Target, the crossover junction endodeoxyribonuclease RuvC from Caldanaerobacter subterraneus subsp. tengcongensis: MRVLGIDPGIATLGYGVVEYKNNKFSPIVYGAITTDAGVDKAFRLYTLYKGLEDIIKLYRPEIVAIEELFYNKNSKTVITIGEVRGISILAAVNSGVKVYEYTPLQVKQAVVGYGRAEKQQVQQMVKVLLNLDEIPKPDDVADALAVAICHCHSNNMLERLGYGR

Starting nanobody, numbered sequentially along the chain: QWQLVESGGGLVQAGGSLRLSCTASGFTFSVYLMGWYRQTAGNEREWVAFIHTSGKTVYADSVKGRFTISRDNAKNTVYLQMNSLKPEDTAVYYCAAVFSRPGGGWHWGQGTPVTVSS

In silico complex, binder last:
């Protein structure tokens, strides 16, 4: 079973595909899709959408996991993150892939074991849990893998596998 | 039923050493990630060290170079060798196991107190 985690950002979108097999979780692929600030926003969003669509076609994740957006204040950064989140969800839905959302607290709890973890602790534990040689860079990649791990530890993953209680 | 039991805590002078042990039962120890956390009064737990099934280790910056985590799969035991102890290392130390399976998560021991006197 394969899970695609996404850390949405206009300049850098982090992605990571984690596979559950033989009672362990393994990274299949991870990286970032980048866009230039000098390019019109509509084309930047298109680039991110097409990149995600290609990743889904190539690696065949069964679900997409994405972090919930909590801010309800008007800020240009929050609006842009929402736009990237939107095209990410659309790429999954158009590919027939179910989307699950997780709060930052849920991600930290699943990855580090408690909800008030610092970002560096999350990134270090991504390396440990996936047995990587290095902390993935840029930070957006480690964050995307963290969301995928969160789903892998969730009851949503258990129910999709059809495991008995 | 699986279980995690810590031992080896106590009182020690600054600059001294302690070795913590955590013995696991009720599961196949060799396939799980093991680690140590600590907690001071009024604060959340913080991770200290982890050891992967392969033997690969990672440490918090505050303990790097002073603490060593190791595992003995034949004894179902993870160890934390703590050297050059400082008063700020005073905490309750918890053994943790991370289950790499669906619906899994974090499991904790009861904790072993460590006090480092100045």
């Amino acid at each position: 079973m394969r899970v695609l985690g996404i850390d949405p950002g206009i300049a850098t979108l982090g992605y990571g595909v984690v596979e559950y097999k033989n009672n362990k979780f393994s990274p299949i692929v991870y990286g970032a899709i980048t866009t230039d600030a000098g390019v019109d926003k509509a084309f930047r969003l298109y680039t991110l959408y097409k990149g995600l669509e290609d990743i889904i076609k190539l690696y065949r994740p069964e679900i997409v996991a994405i972090e919930e957006l909590f801010y309800n204040k008007n800020s240009k950064t929050v609006i842009t993150i929402g736009e990237v989140r939107g095209i990410s969800i659309l790429a999954a839905v158009n590919s027939g892939v179910k989307v699950y959302e997780y709060t930052p607290l849920q991600v930290k709890q699943a990855v580090v074991g408690y909800g008030r973890a610092e970002k560096q602790q999350v990134q270090q534990m991504v390396k440990v849990l996936l047995n990587l040689d290095e902390i993935p860079k840029p930070d957006d990649v480690a964050d995307a893998l963290a969301v995928a791990i969160c789903h892998c530890h969730s009851n949503n993953m258990l129910e999709r596998l059809g495991y008995g209680r | 039923q699986w279980q995690l039991v810590e031992s080896g805590g106590g009182l020690v002078q600054a600059g001294g050493s302690l070795r913590l042990s955590c013995t696991a039962s009720g599961f196949t120890f060799s396939v799980y990630l093991m680690g140590w956390y600590r907690q001071t009064a009024g604060n959340e737990r913080e991770w200290v060290a982890f050891i992967h099934t392969s033997g690969k280790t990672v440490y918090a910056d505050s303990v790097k170079g002073r603490f060593t985590i190791s595992r003995d799969n034949a004894k179902n035991t993870v160890y934390l060798q703590m050297n050059s102890l400082k008063p700020e290392d005073t905490a309750v130390y918890y053994c943790a196991a991370v289950f790499s399976r669906p619906g899994g998560g974090w499991h904790w021991g009861q904790g072993t107190p460590v006090t480092v006197s100045s």

All structures here are computed models of the nanobody with its target, and every binding outcome is a prediction, not a measurement.

## Mutant 1: S54D, S100L

With S54D in CDR2 and S100L in CDR3, the nanobody was predicted to bind more tightly. S100 had only grazed the target around F25, whereas leucine packed against target F25, L129 and H153. D54 made no lasting contact, so the added hydrophobic packing at 100 was the likelier cause, although the substitutions were not tested separately. This mutant became the parent sequence.

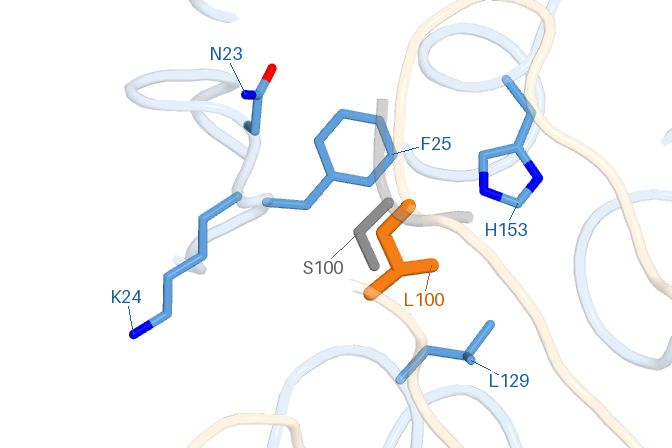
S100L near target F25, L129 and H153, with the old side chain in gray, the new one in orange and target residues in blue. Dashes in these pictures mark polar contacts in a single prediction; the discussion ignores those that don't recur across predictions.

## Mutant 2: L33F, H52Q, P102F

Combining L33F in CDR1, H52Q in CDR2 and P102F in CDR3 was predicted to weaken binding. P102 had rested against target Y20, F25, M157, L158 and L161, but the bulkier phenylalanine retained only Y20. Q52 kept a hydrogen bond to the backbone of target V128 while losing histidine's contacts with N131, and F33 still met target L129. The losses at 52 or 102 could each have contributed, and the parent sequence was kept.

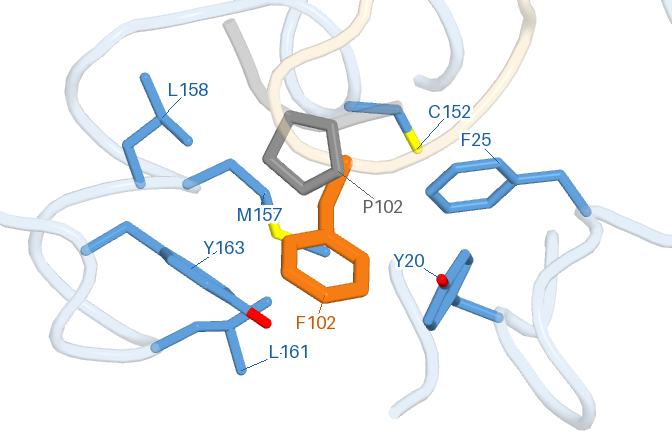
P102F beside target Y20, F25, M157, L158 and L161.

## Mutant 3: F50Q, R101N, P102N

F50Q in CDR2, with R101N and P102N in CDR3, gave a much lower predicted affinity. In the parent sequence, F50 covered target M125 and V128, P102 lay on the hydrophobic patch around target Y20 and M157, and R101 made only glancing contacts. Polar amides probably suited those nonpolar surfaces poorly, but the mutant could not be placed reliably enough to check.

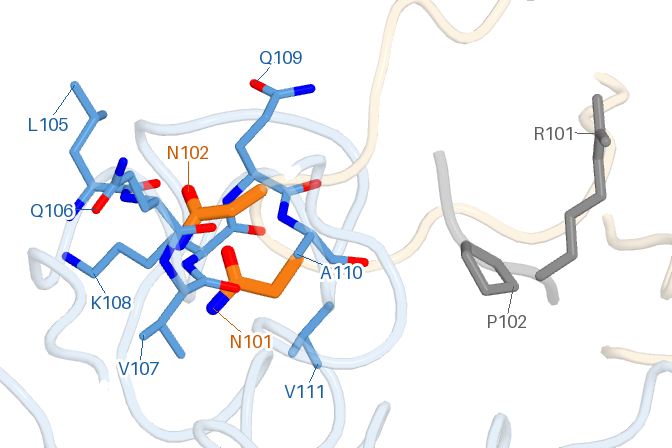
P102N and R101N overlaid on the parent's pose, with target residues L105 through V111.

## Mutant 4: L33K, V98L, G103A

L33K in CDR1 plus V98L and G103A in CDR3 were predicted to impair binding severely. No dependable model of the complex emerged. Lysine put a charge where L33 had touched target L129, and alanine may have disturbed the backbone hydrogen bond between G103 and target H153. V98 had hardly reached the target, though an effect of its replacement could not be excluded.

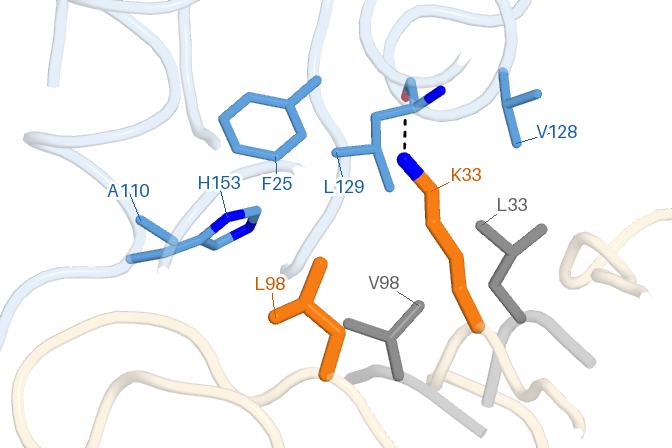
V98L and L33K with target F25, A110, V128, L129 and H153.

## Mutant 5: P102V

On its own, the CDR3 substitution P102V was expected to reduce affinity. Valine stayed against target Y20 and M157 but lost F25, L158 and L161, and the binder's neighboring G103 lost its backbone hydrogen bond to target H153. Since valine is also small and nonpolar, proline's ring probably offered something more, a constrained backbone that fitted the loop to this patch.

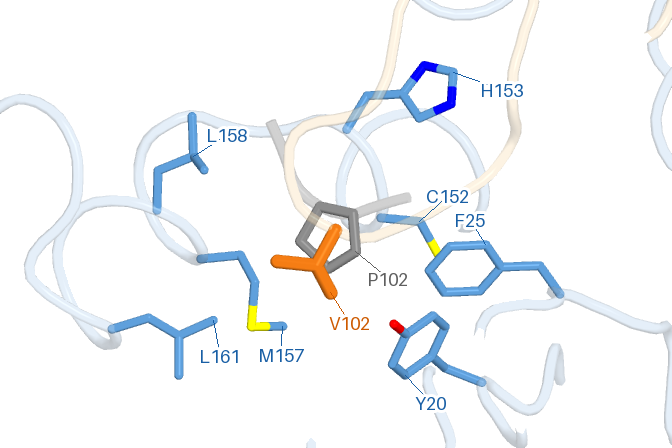
P102V among target Y20, F25, H153, M157, L158 and L161.

## Mutant 6: L100G

The single CDR3 mutant L100G was predicted to bind far more weakly. Glycine removed the side chain that had packed against target F25, L129 and H153, and the nanobody's placement became uncertain. Lost packing, a more flexible loop or both could account for the drop. L100 stayed in the parent sequence.

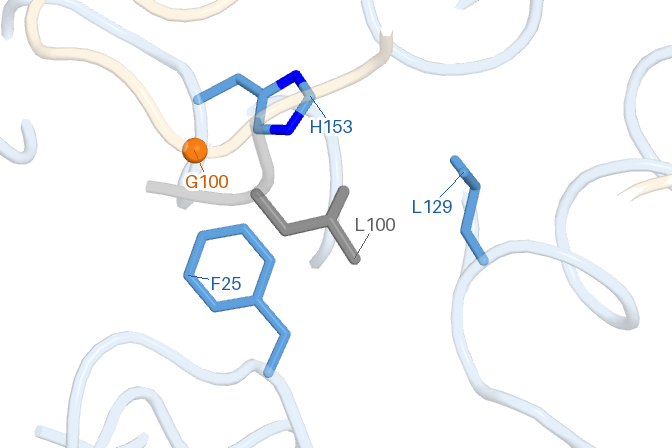
L100G superimposed on the parent's pose, beside target F25, L129 and H153.

## Mutant 7: K56G, L100P, P102L

After K56G in CDR2 and L100P and P102L in CDR3, predicted affinity was much lower. The mutant had no trustworthy bound arrangement, leaving only the old contacts as a guide. Glycine could not reproduce K56's salt bridge to target D133, and moving proline from 102 to 100 may have reshaped the loop that covered target F25.

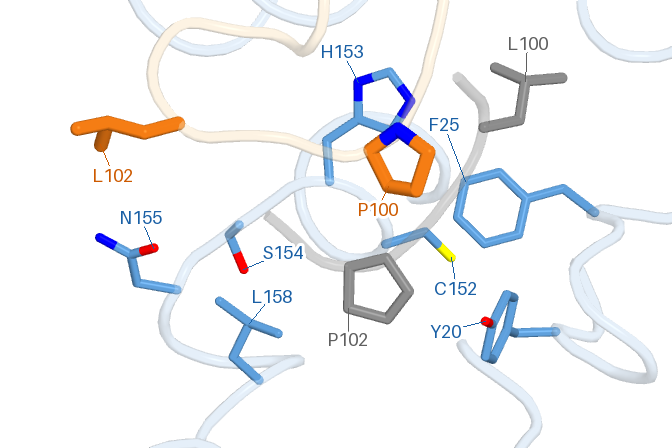
P102L and L100P laid onto the parent's pose, near target Y20, F25, H153 and L158.

## Mutant 8: F50L

F50L alone, in CDR2, was predicted to impair binding. Phenylalanine had spanned M125 and V128 on a target helix, while leucine reached only M125. Contacts also shifted elsewhere: binder L33 picked up target V128, but framework R45 lost its backbone hydrogen bonds to target Y114 and Q121. The broad aromatic ring apparently seated this helix better, and F50 was retained.

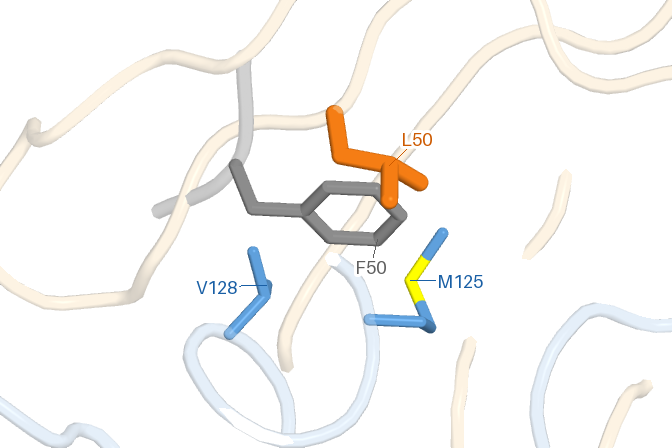
F50L facing target M125 and V128.

## Mutant 9: V58A, P102L

A mutant carrying V58A in CDR2 and P102L in CDR3 was predicted to bind more weakly. L102 met target M1, Y20 and C152, giving up proline's contacts with F25 and the helical M157, L158 and L161. Position 58 only brushed the target with either side chain. The result echoed P102V, although V58A may have shared responsibility.

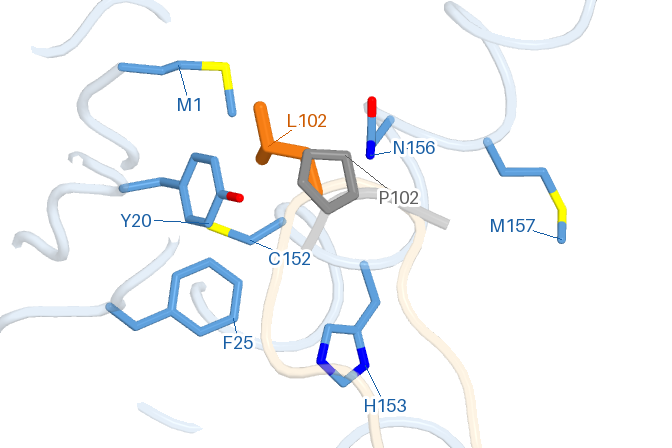
P102L with target M1, Y20, F25, C152 and M157.

## Mutant 10: G104T, W106H

Together, the CDR3 substitutions G104T and W106H were expected to reduce affinity sharply. W106 had hydrogen-bonded to the backbone of target A110 and lain against V111, V112, G113, M125 and L129, while G104 scarcely touched target H153. Histidine was probably too small to replace the indole, and threonine may have strained the loop. Neither idea could be checked, as the mutant's position was unresolved.

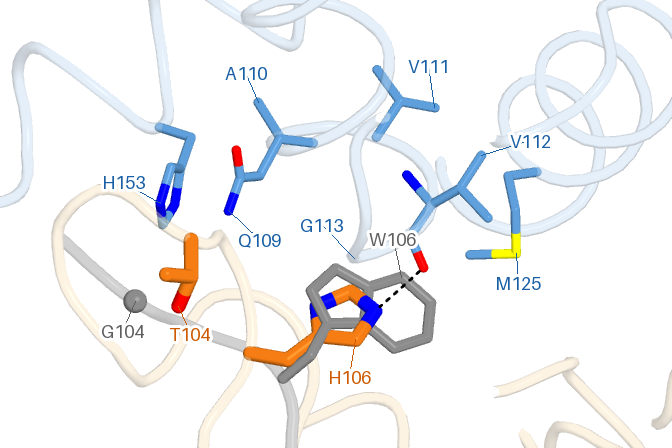
W106H and G104T near target A110, V111, V112, G113, M125 and H153.

## Mutant 11: L33Y, W106L

Pairing L33Y in CDR1 with W106L in CDR3 was predicted to weaken binding greatly, again without a reliable complex. Leucine is hydrophobic but lacks tryptophan's wide face and hydrogen-bond donor, and tyrosine added bulk beside target L129. The outcome fitted a need for tryptophan at 106 without isolating it, and the parent sequence stood.

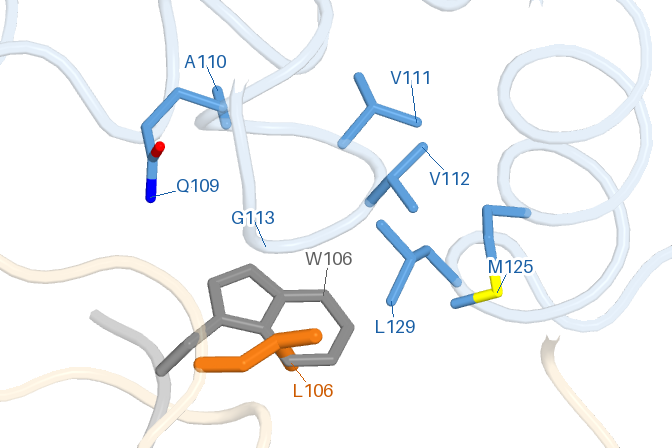
W106L overlaid on the parent's pose, with target A110, V111, V112, G113, M125 and L129.

## Mutant 12: K56T, V98Y, F99Q

With K56T in CDR2 and V98Y and F99Q in CDR3, predicted affinity was lower. Y98 gained packing against target L129 and a hydrogen bond to H153, but binder L33 and L100 both lost their hold on L129. T56 gave up the salt bridge to target D133, and position 99 remained peripheral. Tyrosine's new contacts seemingly did not repay those losses.

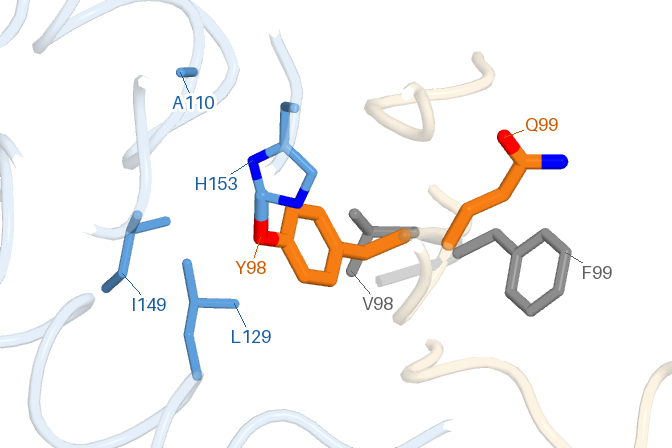
V98Y and F99Q beside target A110, L129, I149 and H153.

## Mutant 13: V58F

The lone CDR2 substitution V58F was predicted to strengthen binding greatly. Valine had barely reached target K127 and V128, whereas phenylalanine packed against both and against N131. Binder W47 and W106 gained hydrogen bonds to target Q121 and Q109, respectively, while binder H52 and K56 lost theirs to N131. Covering this end of the helix with a ring probably outweighed that cost. The mutant became the parent sequence, carrying D54 and L100 forward.

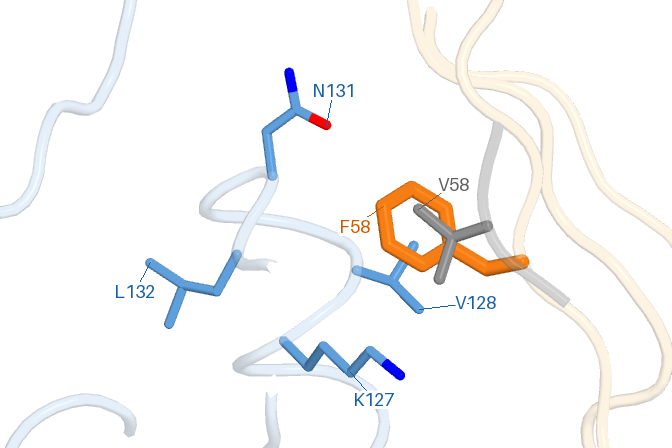
V58F against target K127, V128, N131 and L132.

## Mutant 14: L100F

L100F in CDR3 left predicted affinity essentially unchanged. Phenylalanine kept leucine's contacts with target F25 and L129 and added L130, I149 and H153, while binder W106 lost its hydrogen bond to target Q109. The site had room for a ring, but the wider contact brought no clear benefit, so leucine was kept.

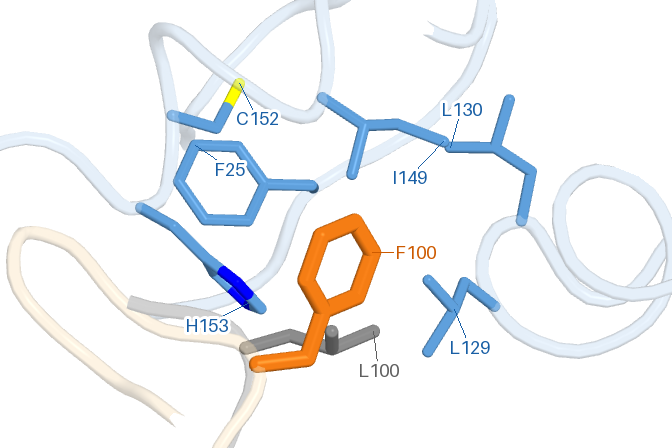
L100F among target F25, L129, L130, I149 and H153.

## Mutant 15: L100N

The L100N mutant was predicted to bind about as tightly as the parent sequence. Asparagine lost target F25 but still packed against L129, and it hydrogen-bonded to that residue's backbone and to target H153. These polar bonds plausibly offset the lost packing, suggesting that this CDR3 position need not be strictly hydrophobic. The substitution was not carried forward.

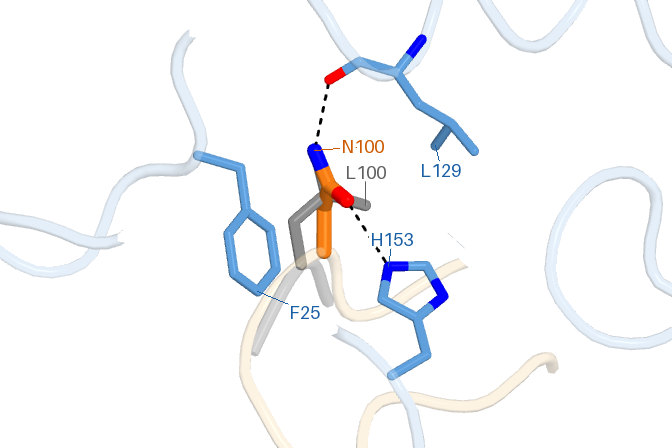
L100N next to target F25, L129 and H153.

## Mutant 16: F58H, L100I, R101G

F58H in CDR2, together with L100I and R101G in CDR3, was predicted to improve binding. Histidine preserved the ring's packing against target K127, V128 and N131 and added hydrogen bonds to K127 and N131. I100 contacted target H153 as well as F25 and L129, while G101 gave up arginine's packing against target Y20. A polar ring may have suited the partly polar surface opposite 58, but no substitution could be credited alone. All three were kept.

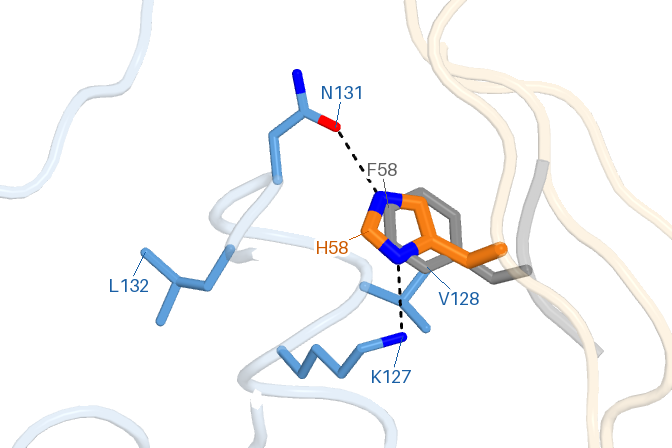
F58H with target K127, V128, N131 and L132.

## The resulting design

Mutant 16 was the best overall. It differed from the start by S54D, V58H, S100I and R101G, and was predicted to bind far more tightly, through a confidently modeled interface.

Final sequence: QWQLVESGGGLVQAGGSLRLSCTASGFTFSVYLMGWYRQTAGNEREWVAFIHTDGKTHYADSVKGRFTISRDNAKNTVYLQMNSLKPEDTAVYYCAAVFIGPGGGWHWGQGTPVTVSS

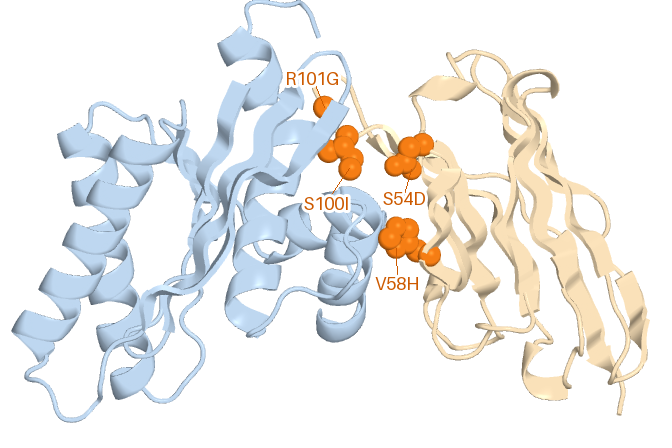
The whole final complex, with the target in pale blue, the binder in pale orange and side chains that differ from the start as orange spheres.

## What the predictions favored

The predictions favored rings along the target helix bearing M125 and V128: phenylalanine at binder position 50, and phenylalanine or histidine at 58. Nearby, binder K56 paired with target D133, while framework Y37, E44, R45 and W47 held the target between V112 and V128. Those framework positions were never varied.

In CDR3, the models preferred proline at 102, against target Y20, M157, L158 and L161. Position 100 called for a side chain able to pack against target L129, with leucine, isoleucine, phenylalanine and asparagine all accommodated. Binder W106 supplied broad packing and a hydrogen bond to the target backbone, and L33 met target L129. Every mutant replacing either had lower predicted affinity, though always alongside other substitutions.

The clearest things to avoid, by these predictions, were glycine at 100, replacing the proline at 102 and trading the ring at 50 for leucine. Smaller residues at 106, charge or bulk at 33 and loss of the lysine at 56 also looked unfavorable, on less direct evidence.